# Editing a minibinder against a Psychrobacter HEPN domain-containing protein

Our target is a HEPN domain-containing protein from Psychrobacter: MPVSIDDIYEQKTQIEANSFKPKEAYNRLLISRGYYASFSYACEIVNNKKHGINLIKKDKYRSYGSHECYYESLMQCNDDRLTEVGTKLKKYHSLRKKADYKLKKHVTDADLDLANQYLEECKELMDVFVNGKSNPSLTLNTSTITTA

Our starting minibinder is: SEEFSEAISKLYEQKEEEVEKMKEEIEEEGGGMSEEEEEEEIEDLYEELEEEMAKEIIEVIQEDNQQ

Folding the sequences together gives this model.
Amino acid sequence: MPVSIDDIYEQKTQIEANSFKPKEAYNRLLISRGYYASFSYACEIVNNKKHGINLIKKDKYRSYGSHECYYESLMQCNDDRLTEVGTKLKKYHSLRKKADYKLKKHVTDADLDLANQYLEECKELMDVFVNGKSNPSLTLNTSTITTA
Amino acid sequence: SEEFSEAISKLYEQKEEEVEKMKEEIEEEGGGMSEEEEEEEIEDLYEELEEEMAKEIIEVIQEDNQQ
């Protein structure tokens, strides 16, 4: 059974509504599931050839992590919404690594709040990009600068 | 529901145990790896489990909705 991006966002919402103990485990899982949803959405955008985003490849001289290839590709593309997504995903990735791998560290309610902020901000930016298609006024970047 | 929360908590415990096992195995083999290399390997192994966990969580959600 294939898993859709909407399914991944929904599972985070369902877990959030049905807390469990200990609270730290709940926080860790929510951070993890929220990151997976956000990263999966970003990957779908980068992998869709119509957007013309060049995926950074692993280099034998530099070890890019698989996630790093994707959010670094977003940070280098020519769309302000996607570069912001890449920046936020990089920060969210750090929280996810804490939640998933740093088993002896304390994952706080503040960590969860910050992760949720990244999740919401990334989703909104990606939704705006997808609904607006690729920037059709890319040749008129001046108007983008003056309105932002 | 209590049943949903218990099922999800169990899945989380299984994930945590898997991560601990991955870390133990890498430490036993890690005499030739830097800390950064070990973290990258853990992340790559963990990513292989993400889709499986998502599928399991979806099944719990569907059962809770009593479909």
């Amino acid at each position: 059974m294939p898993v859709s991006i909407d399914d991944i966002y929904e599972q985070k919402t369902q877990i959030e509504a049905n807390s469990f103990k200990p609270k730290e485990a709940y926080n860790r899982l929510l951070i993890s599931r929220g990151y997976y949803a956000s990263f999966s959405y970003a990957c779908e955008i980068v992998n869709n050839k119509k957007h013309g985003i060049n995926l950074i490849k692993k280099d034998k001289y530099r070890s890019y992590g698989s996630h790093e290839c994707y959010y670094e590709s977003l940070m280098q593309c020519n769309d302000d919404r996607l570069t912001e997504v890449g920046t936020k995903l990089k920060k969210y990735h750090s929280l996810r690594k804490k939640a998933d791998y740093k088993l002896k560290k304390h994952v706080t309610d503040a960590d969860l709040d910050l992760a949720n902020q990244y999740l919401e901000e990334c989703k909104e930016l990606m939704d705006v990009f997808v609904n607006g298609k690729s920037n059709p006024s890319l040749t008129l970047n001046t108007s983008t600068i003056t309105t932002a | 529901s209590e049943e949903f929360s218990e099922a999800i908590s169990k899945l989380y415990e299984q994930k945590e145990e898997e991560v601990e096992k991955m870390k133990e195995e890498i430490e036993e083999e890690g005499g030739g790896m830097s800390e950064e290399e070990e973290e990258e390997e853990i992340e790559d192994l963990y990513e292989e489990l993400e889709e499986e966990m998502a599928k399991e969580i979806i099944e719990v959600i569907q059962e809770d909705n009593q479909q």

Every structure here, like every gain, loss or tie, is computed rather than measured.

## E to S at position 40

We begin with E to S at position 40, in the binder's second helix, and predicted affinity falls sharply. In the template, meaning our best design so far, this glutamate only grazes the target's Y64, G65 and S66. With serine, the binder cannot be placed reliably on the target. Such faint contacts don't explain the drop. We keep the glutamate.

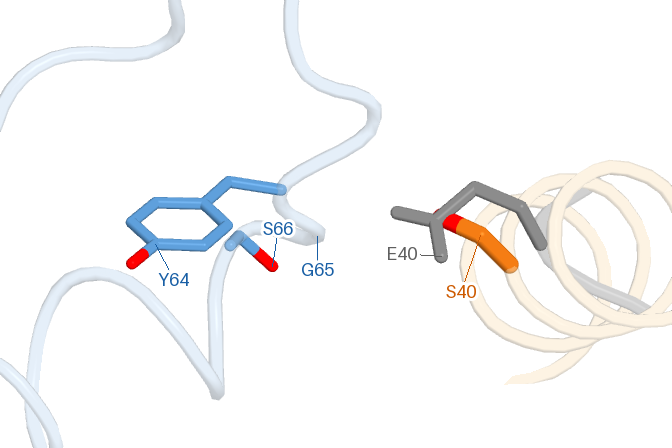
E to S at position 40, with the old side chain gray, the new one orange and target residues Y64, G65 and S66 blue. Each close-up shows one of several predicted models, with close polar atoms joined by dashes; the text counts only contacts that most of the models share.

## V to Y at position 19

In the first helix, V to Y at position 19 scores below the template. Valine brushes the target's D100 and L103, whereas tyrosine lies against its Y101 and L103 and hydrogen-bonds to the Y101 backbone. But look elsewhere: binder Y12 loses target R28, and binder E43 loses target Y101. The bulky ring may disturb the wider fit, so valine stays.

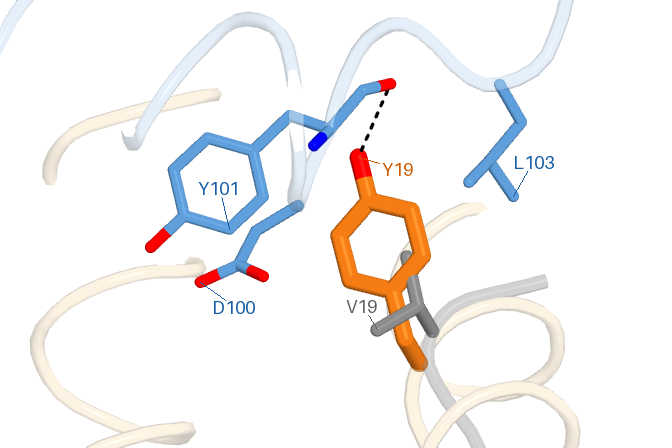
V to Y at position 19, with target D100, Y101 and L103.

## I to H at position 57

I to H at position 57, in the second helix, is predicted to be very harmful. Isoleucine rests against the target's Q11, while the mutant has no dependable bound structure. A polar ring is probably a poor substitute for a branched hydrocarbon here. The template stands.

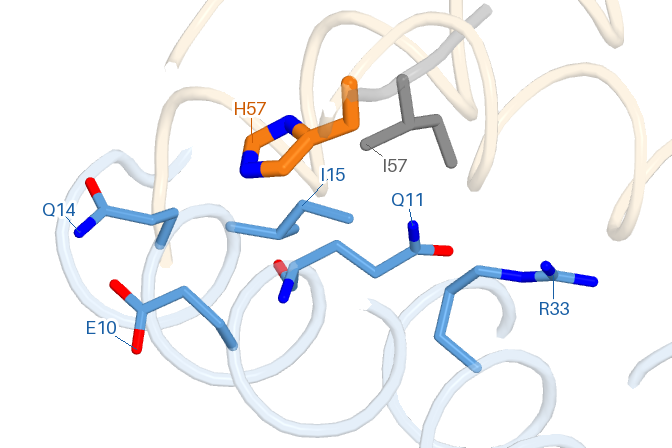
I to H at position 57, overlaid on the template's pose, with target Q11, Q14 and I15.

## E to V at position 40

With E to V at position 40, predicted affinity is essentially unchanged. Valine skims the target's S63 and G65, on the loop that glutamate grazed, and binder E43 comes near the like-charged target E68. Apparently position 40 can do without its charge, so charge loss alone is unlikely to explain the serine result. We don't adopt the edit.

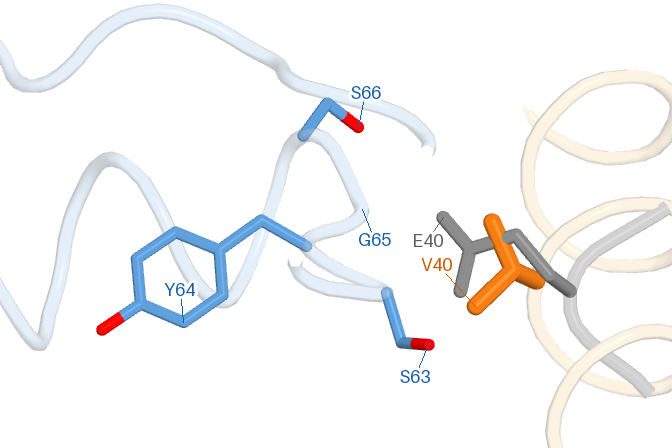
E to V at position 40, beside target S63, Y64, G65 and S66.

## E to N at position 50

Now take E to N at position 50, in the second helix, which is expected to hurt badly. The glutamate forms salt bridges with the target's R33 and R96 and leans on its Y36, although the acidic target D100 is close. Neutral asparagine cannot form salt bridges, which may be why no convincing complex emerges. Glutamate stays.

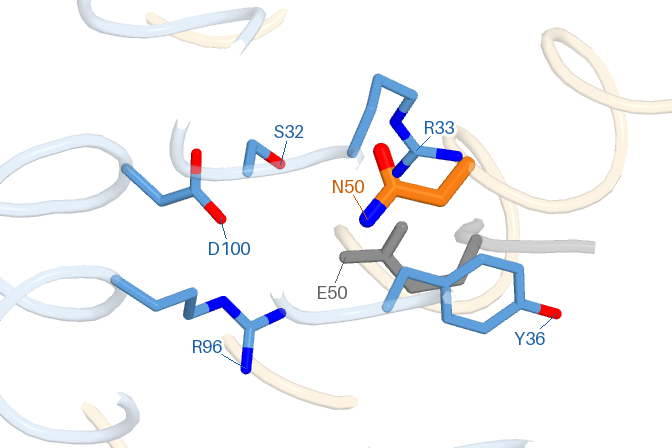
E to N at position 50, overlaid on the template's pose, with target R33, Y36, R96 and D100.

## E to D at position 50

E to D at position 50 scores far below the template, again without a trustworthy placement. Aspartate keeps the negative charge but is one methylene shorter. Together, the two mutants suggest that this side chain needs glutamate's length to reach the target's arginines and Y36. We leave it alone.

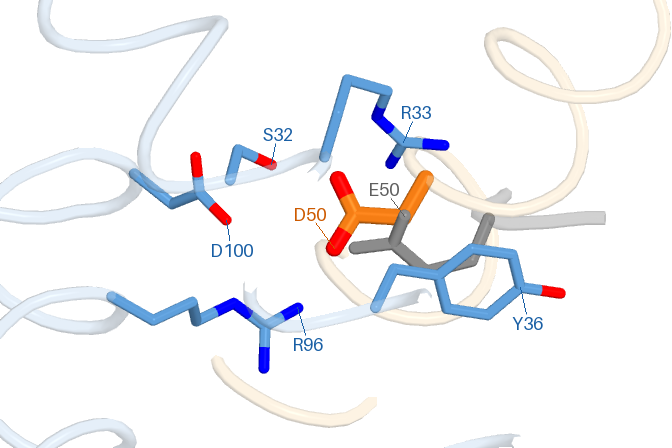
E to D at position 50, overlaid on the template's pose, with target R33, Y36, R96 and D100.

## S to M at position 9

For S to M at position 9, in the first helix, predicted affinity falls. Serine sits against the target's F20. Methionine keeps that contact and reaches target A25, while binder E40 gains a hydrogen bond to the backbone of target G65. These added contacts leave the decline unexplained, and we retain serine.

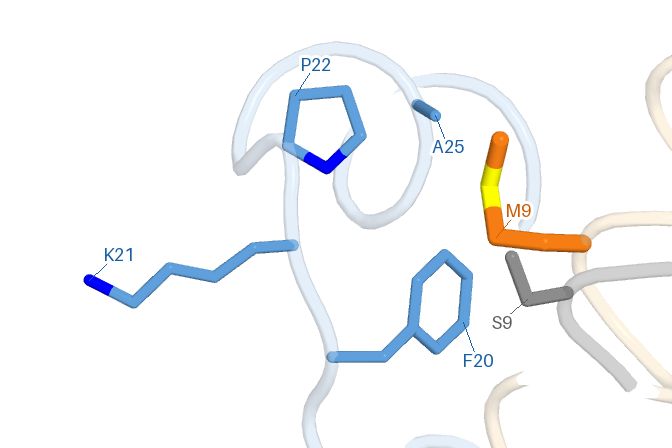
S to M at position 9, with target F20, K21, P22 and A25.

## I to E at position 61

Late in the second helix, I to E at position 61 is predicted to be strongly harmful. Isoleucine nestles against the target's Q11 and Q14; with glutamate, the binder's placement becomes uncertain. Glutamines have polar tips, but their carbon stems offer a surface that plausibly suits a hydrophobic partner better than a charged one. We discard the edit.

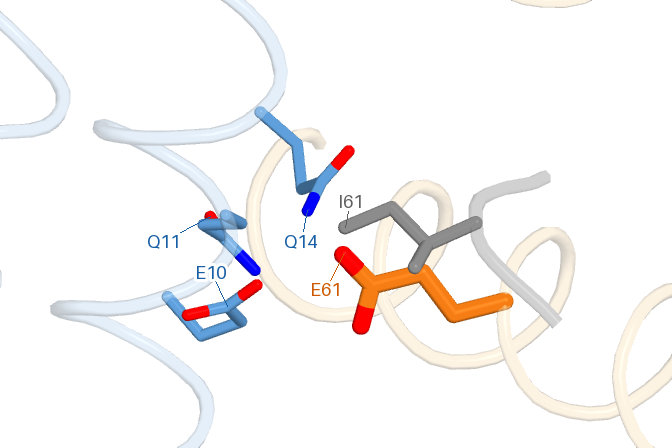
I to E at position 61, overlaid on the template's pose, with target E10, Q11 and Q14.

## S to N at position 9

The mutant with S to N at position 9 scores below the template. Asparagine still touches the target's F20, but binder S5 loses its hydrogen bond to the backbone of target N18, and binder I8 and A54 part from target I15 and V3, respectively. Both larger replacements fare worse, so this spot may prefer a small residue. Serine remains.

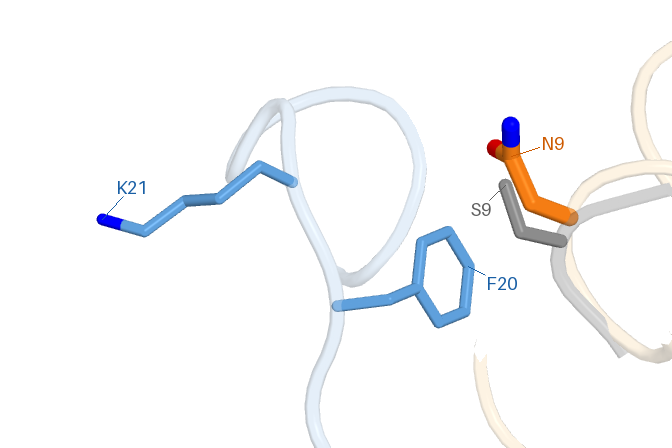
S to N at position 9, beside target F20 and K21.

## E to Y at position 16

E to Y at position 16, in the first helix, is expected to hurt. Glutamate and tyrosine both lie against the target's L103, so the ring finds no new partner. The contacts offer no clear cause for the loss, and the template is unchanged.

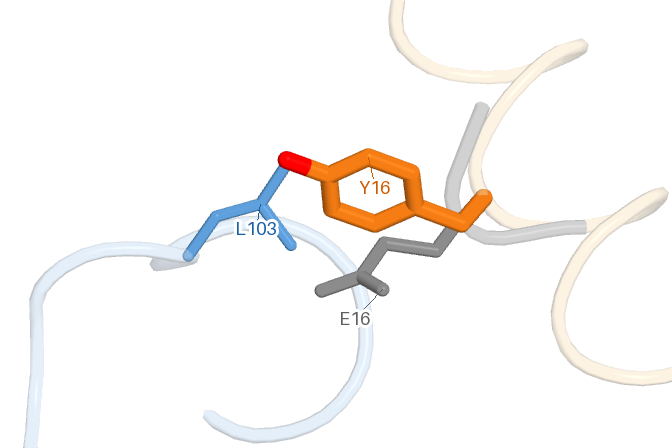
E to Y at position 16, next to target L103.

## I to L at position 58

With I to L at position 58, in the second helix, predicted affinity rises. Isoleucine contacts the target's V3 and D7, while leucine meets its M1 instead. The two are the same size, but leucine branches farther from the backbone, which may fit the hydrophobic methionine better. This mutant becomes the template.

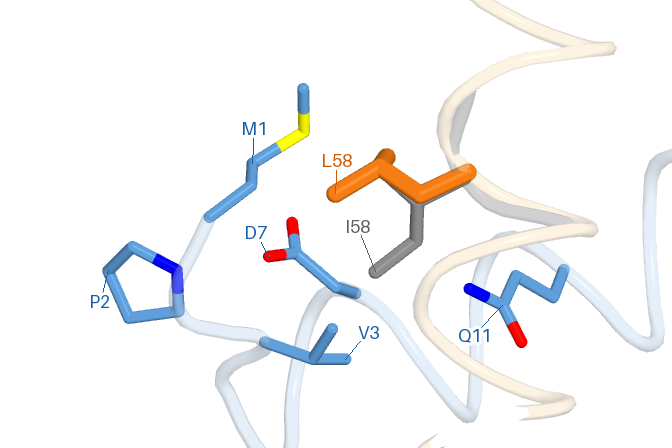
I to L at position 58, with target M1, V3 and D7.

## I to L at position 8

I to L at position 8, in the first helix, scores far below the new template. Either side chain contacts the target's I15 and F20. Yet on the binder's other helix, I57 loses target I15 and L58 loses target M1. Perhaps the altered branching shifts how the two helices sit together on the target. We keep isoleucine.

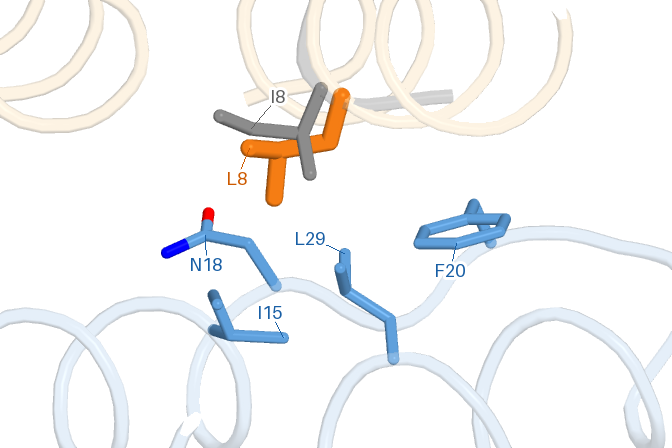
I to L at position 8, among target I15, N18, F20 and L29.

## L to F at position 58

When we try L to F at position 58, predicted affinity falls steeply. Phenylalanine trades leucine's contact with the target's M1 for its V3, D7 and Q11, and binder A54 loses touch with target V3. Both leucine and isoleucine do better, so the ring may be too bulky for this corner. Leucine stays.

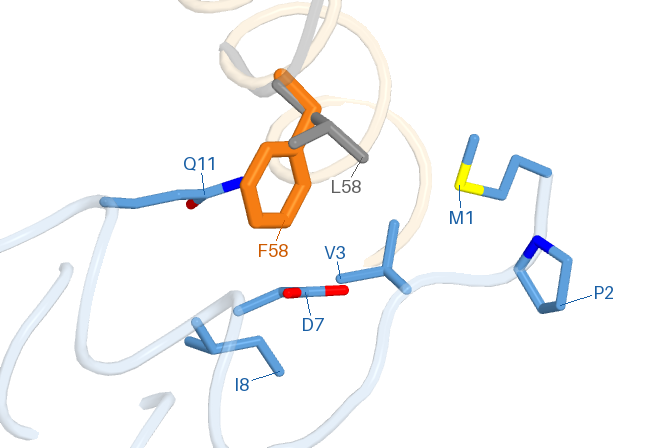
L to F at position 58, with target M1, V3, D7 and Q11.

## K to E at position 55

K to E at position 55, in the second helix, is expected to hurt severely. Lysine lies against the target's V3, presumably through its long carbon chain, and the mutant yields no reliable bound arrangement. Shortening that chain or reversing the charge could be responsible; this edit cannot separate the two. We hold on to lysine.

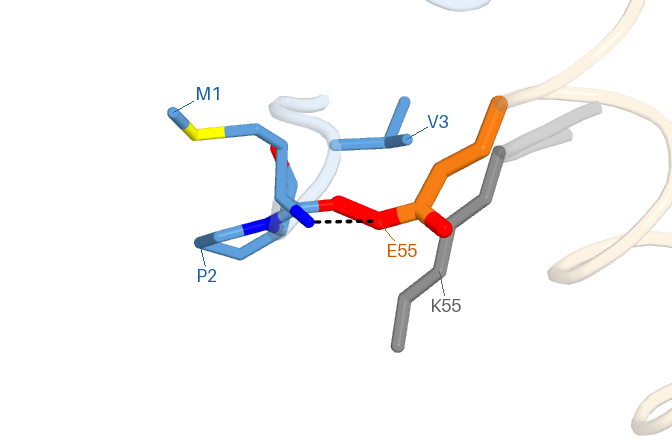
K to E at position 55, beside target M1, P2 and V3.

## I to L at position 42

Earlier in the second helix, I to L at position 42 is predicted to be helpful. Both side chains press against the target's Y101, so look at the neighbours. Binder E39 gains a salt bridge with target K97, and binder Y46 gains packing and a hydrogen bond with target D100. In exchange, E39 leaves target Y101, and binder D44 loses its hydrogen bond to target S66. Leucine may let this stretch settle more favorably. We carry it into the template.

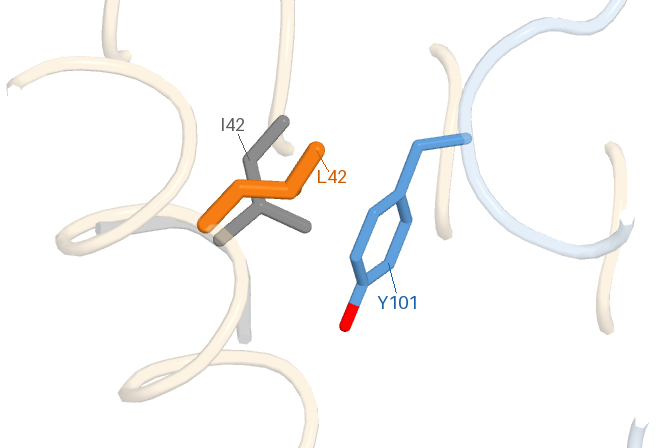
I to L at position 42, against target Y101.

## I to L at position 61

I to L at position 61 scores below the template. Leucine keeps the contacts with the target's Q11 and Q14, while binder V19 picks up target L103 and binder L58 picks up target V3. However, binder E40 and I57 lose their packing with target G65 and I15, respectively, and binder E47 loses its hydrogen bond to target H67. Recalling the glutamate mutant, we can infer that shape matters here as well as hydrophobicity. Isoleucine stays.

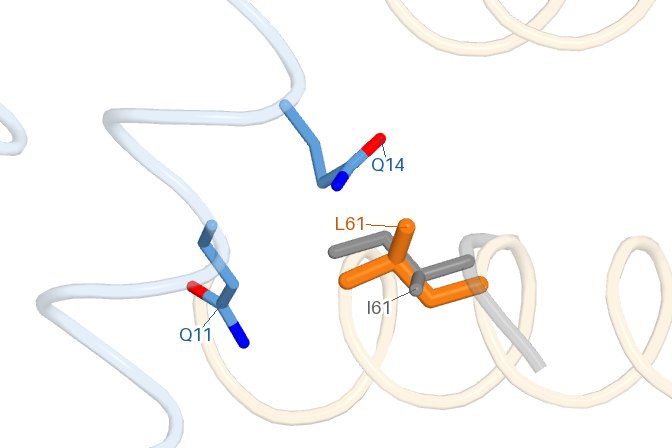
I to L at position 61, with target Q11 and Q14.

## I to L at positions 42 and 58 together

The best design carries these two edits and scores far above the start, with a confidently predicted interface. Its sequence is: SEEFSEAISKLYEQKEEEVEKMKEEIEEEGGGMSEEEEEEELEDLYEELEEEMAKEILEVIQEDNQQ

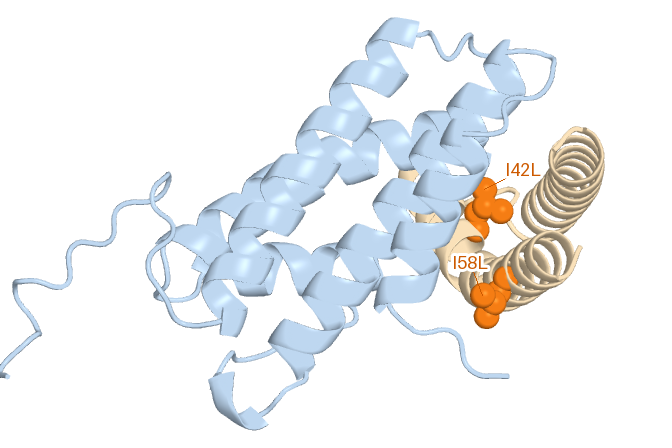
The whole complex, with the target pale blue, the binder pale orange and the edited side chains, L42 and L58, as orange spheres.

So what does this target want? Along the binder's first helix, the predictions favor aromatic and aliphatic packing. F4 and I8 cover the target's I15 region, and Y12 meets its A25, R28 and L29, though neither aromatic is varied here. Small serine is preferred at position 9, beside target F20.

On the second helix, they favor full-length glutamate at 50, facing target R33 and Y36, and leucine at 42, against target Y101. Around these, the binder's unedited acids E39, E43 and D44 pair with target lysines and arginine, while binder K15 and Y46 engage target D100. Farther along, the preference is for lysine at 55 against target V3, leucine at 58 against target M1, and isoleucine at 57 and 61 against target Q11 and its neighbours.

The predictions argue against aromatic rings at binder positions 16, 19 and 58, serine at 40, shorter side chains at 50, glutamate at 55, and polar replacements at 57 and 61. They also argue against treating isoleucine and leucine as interchangeable: the same edit is expected to help at 42 and 58 and to hurt at 8 and 61.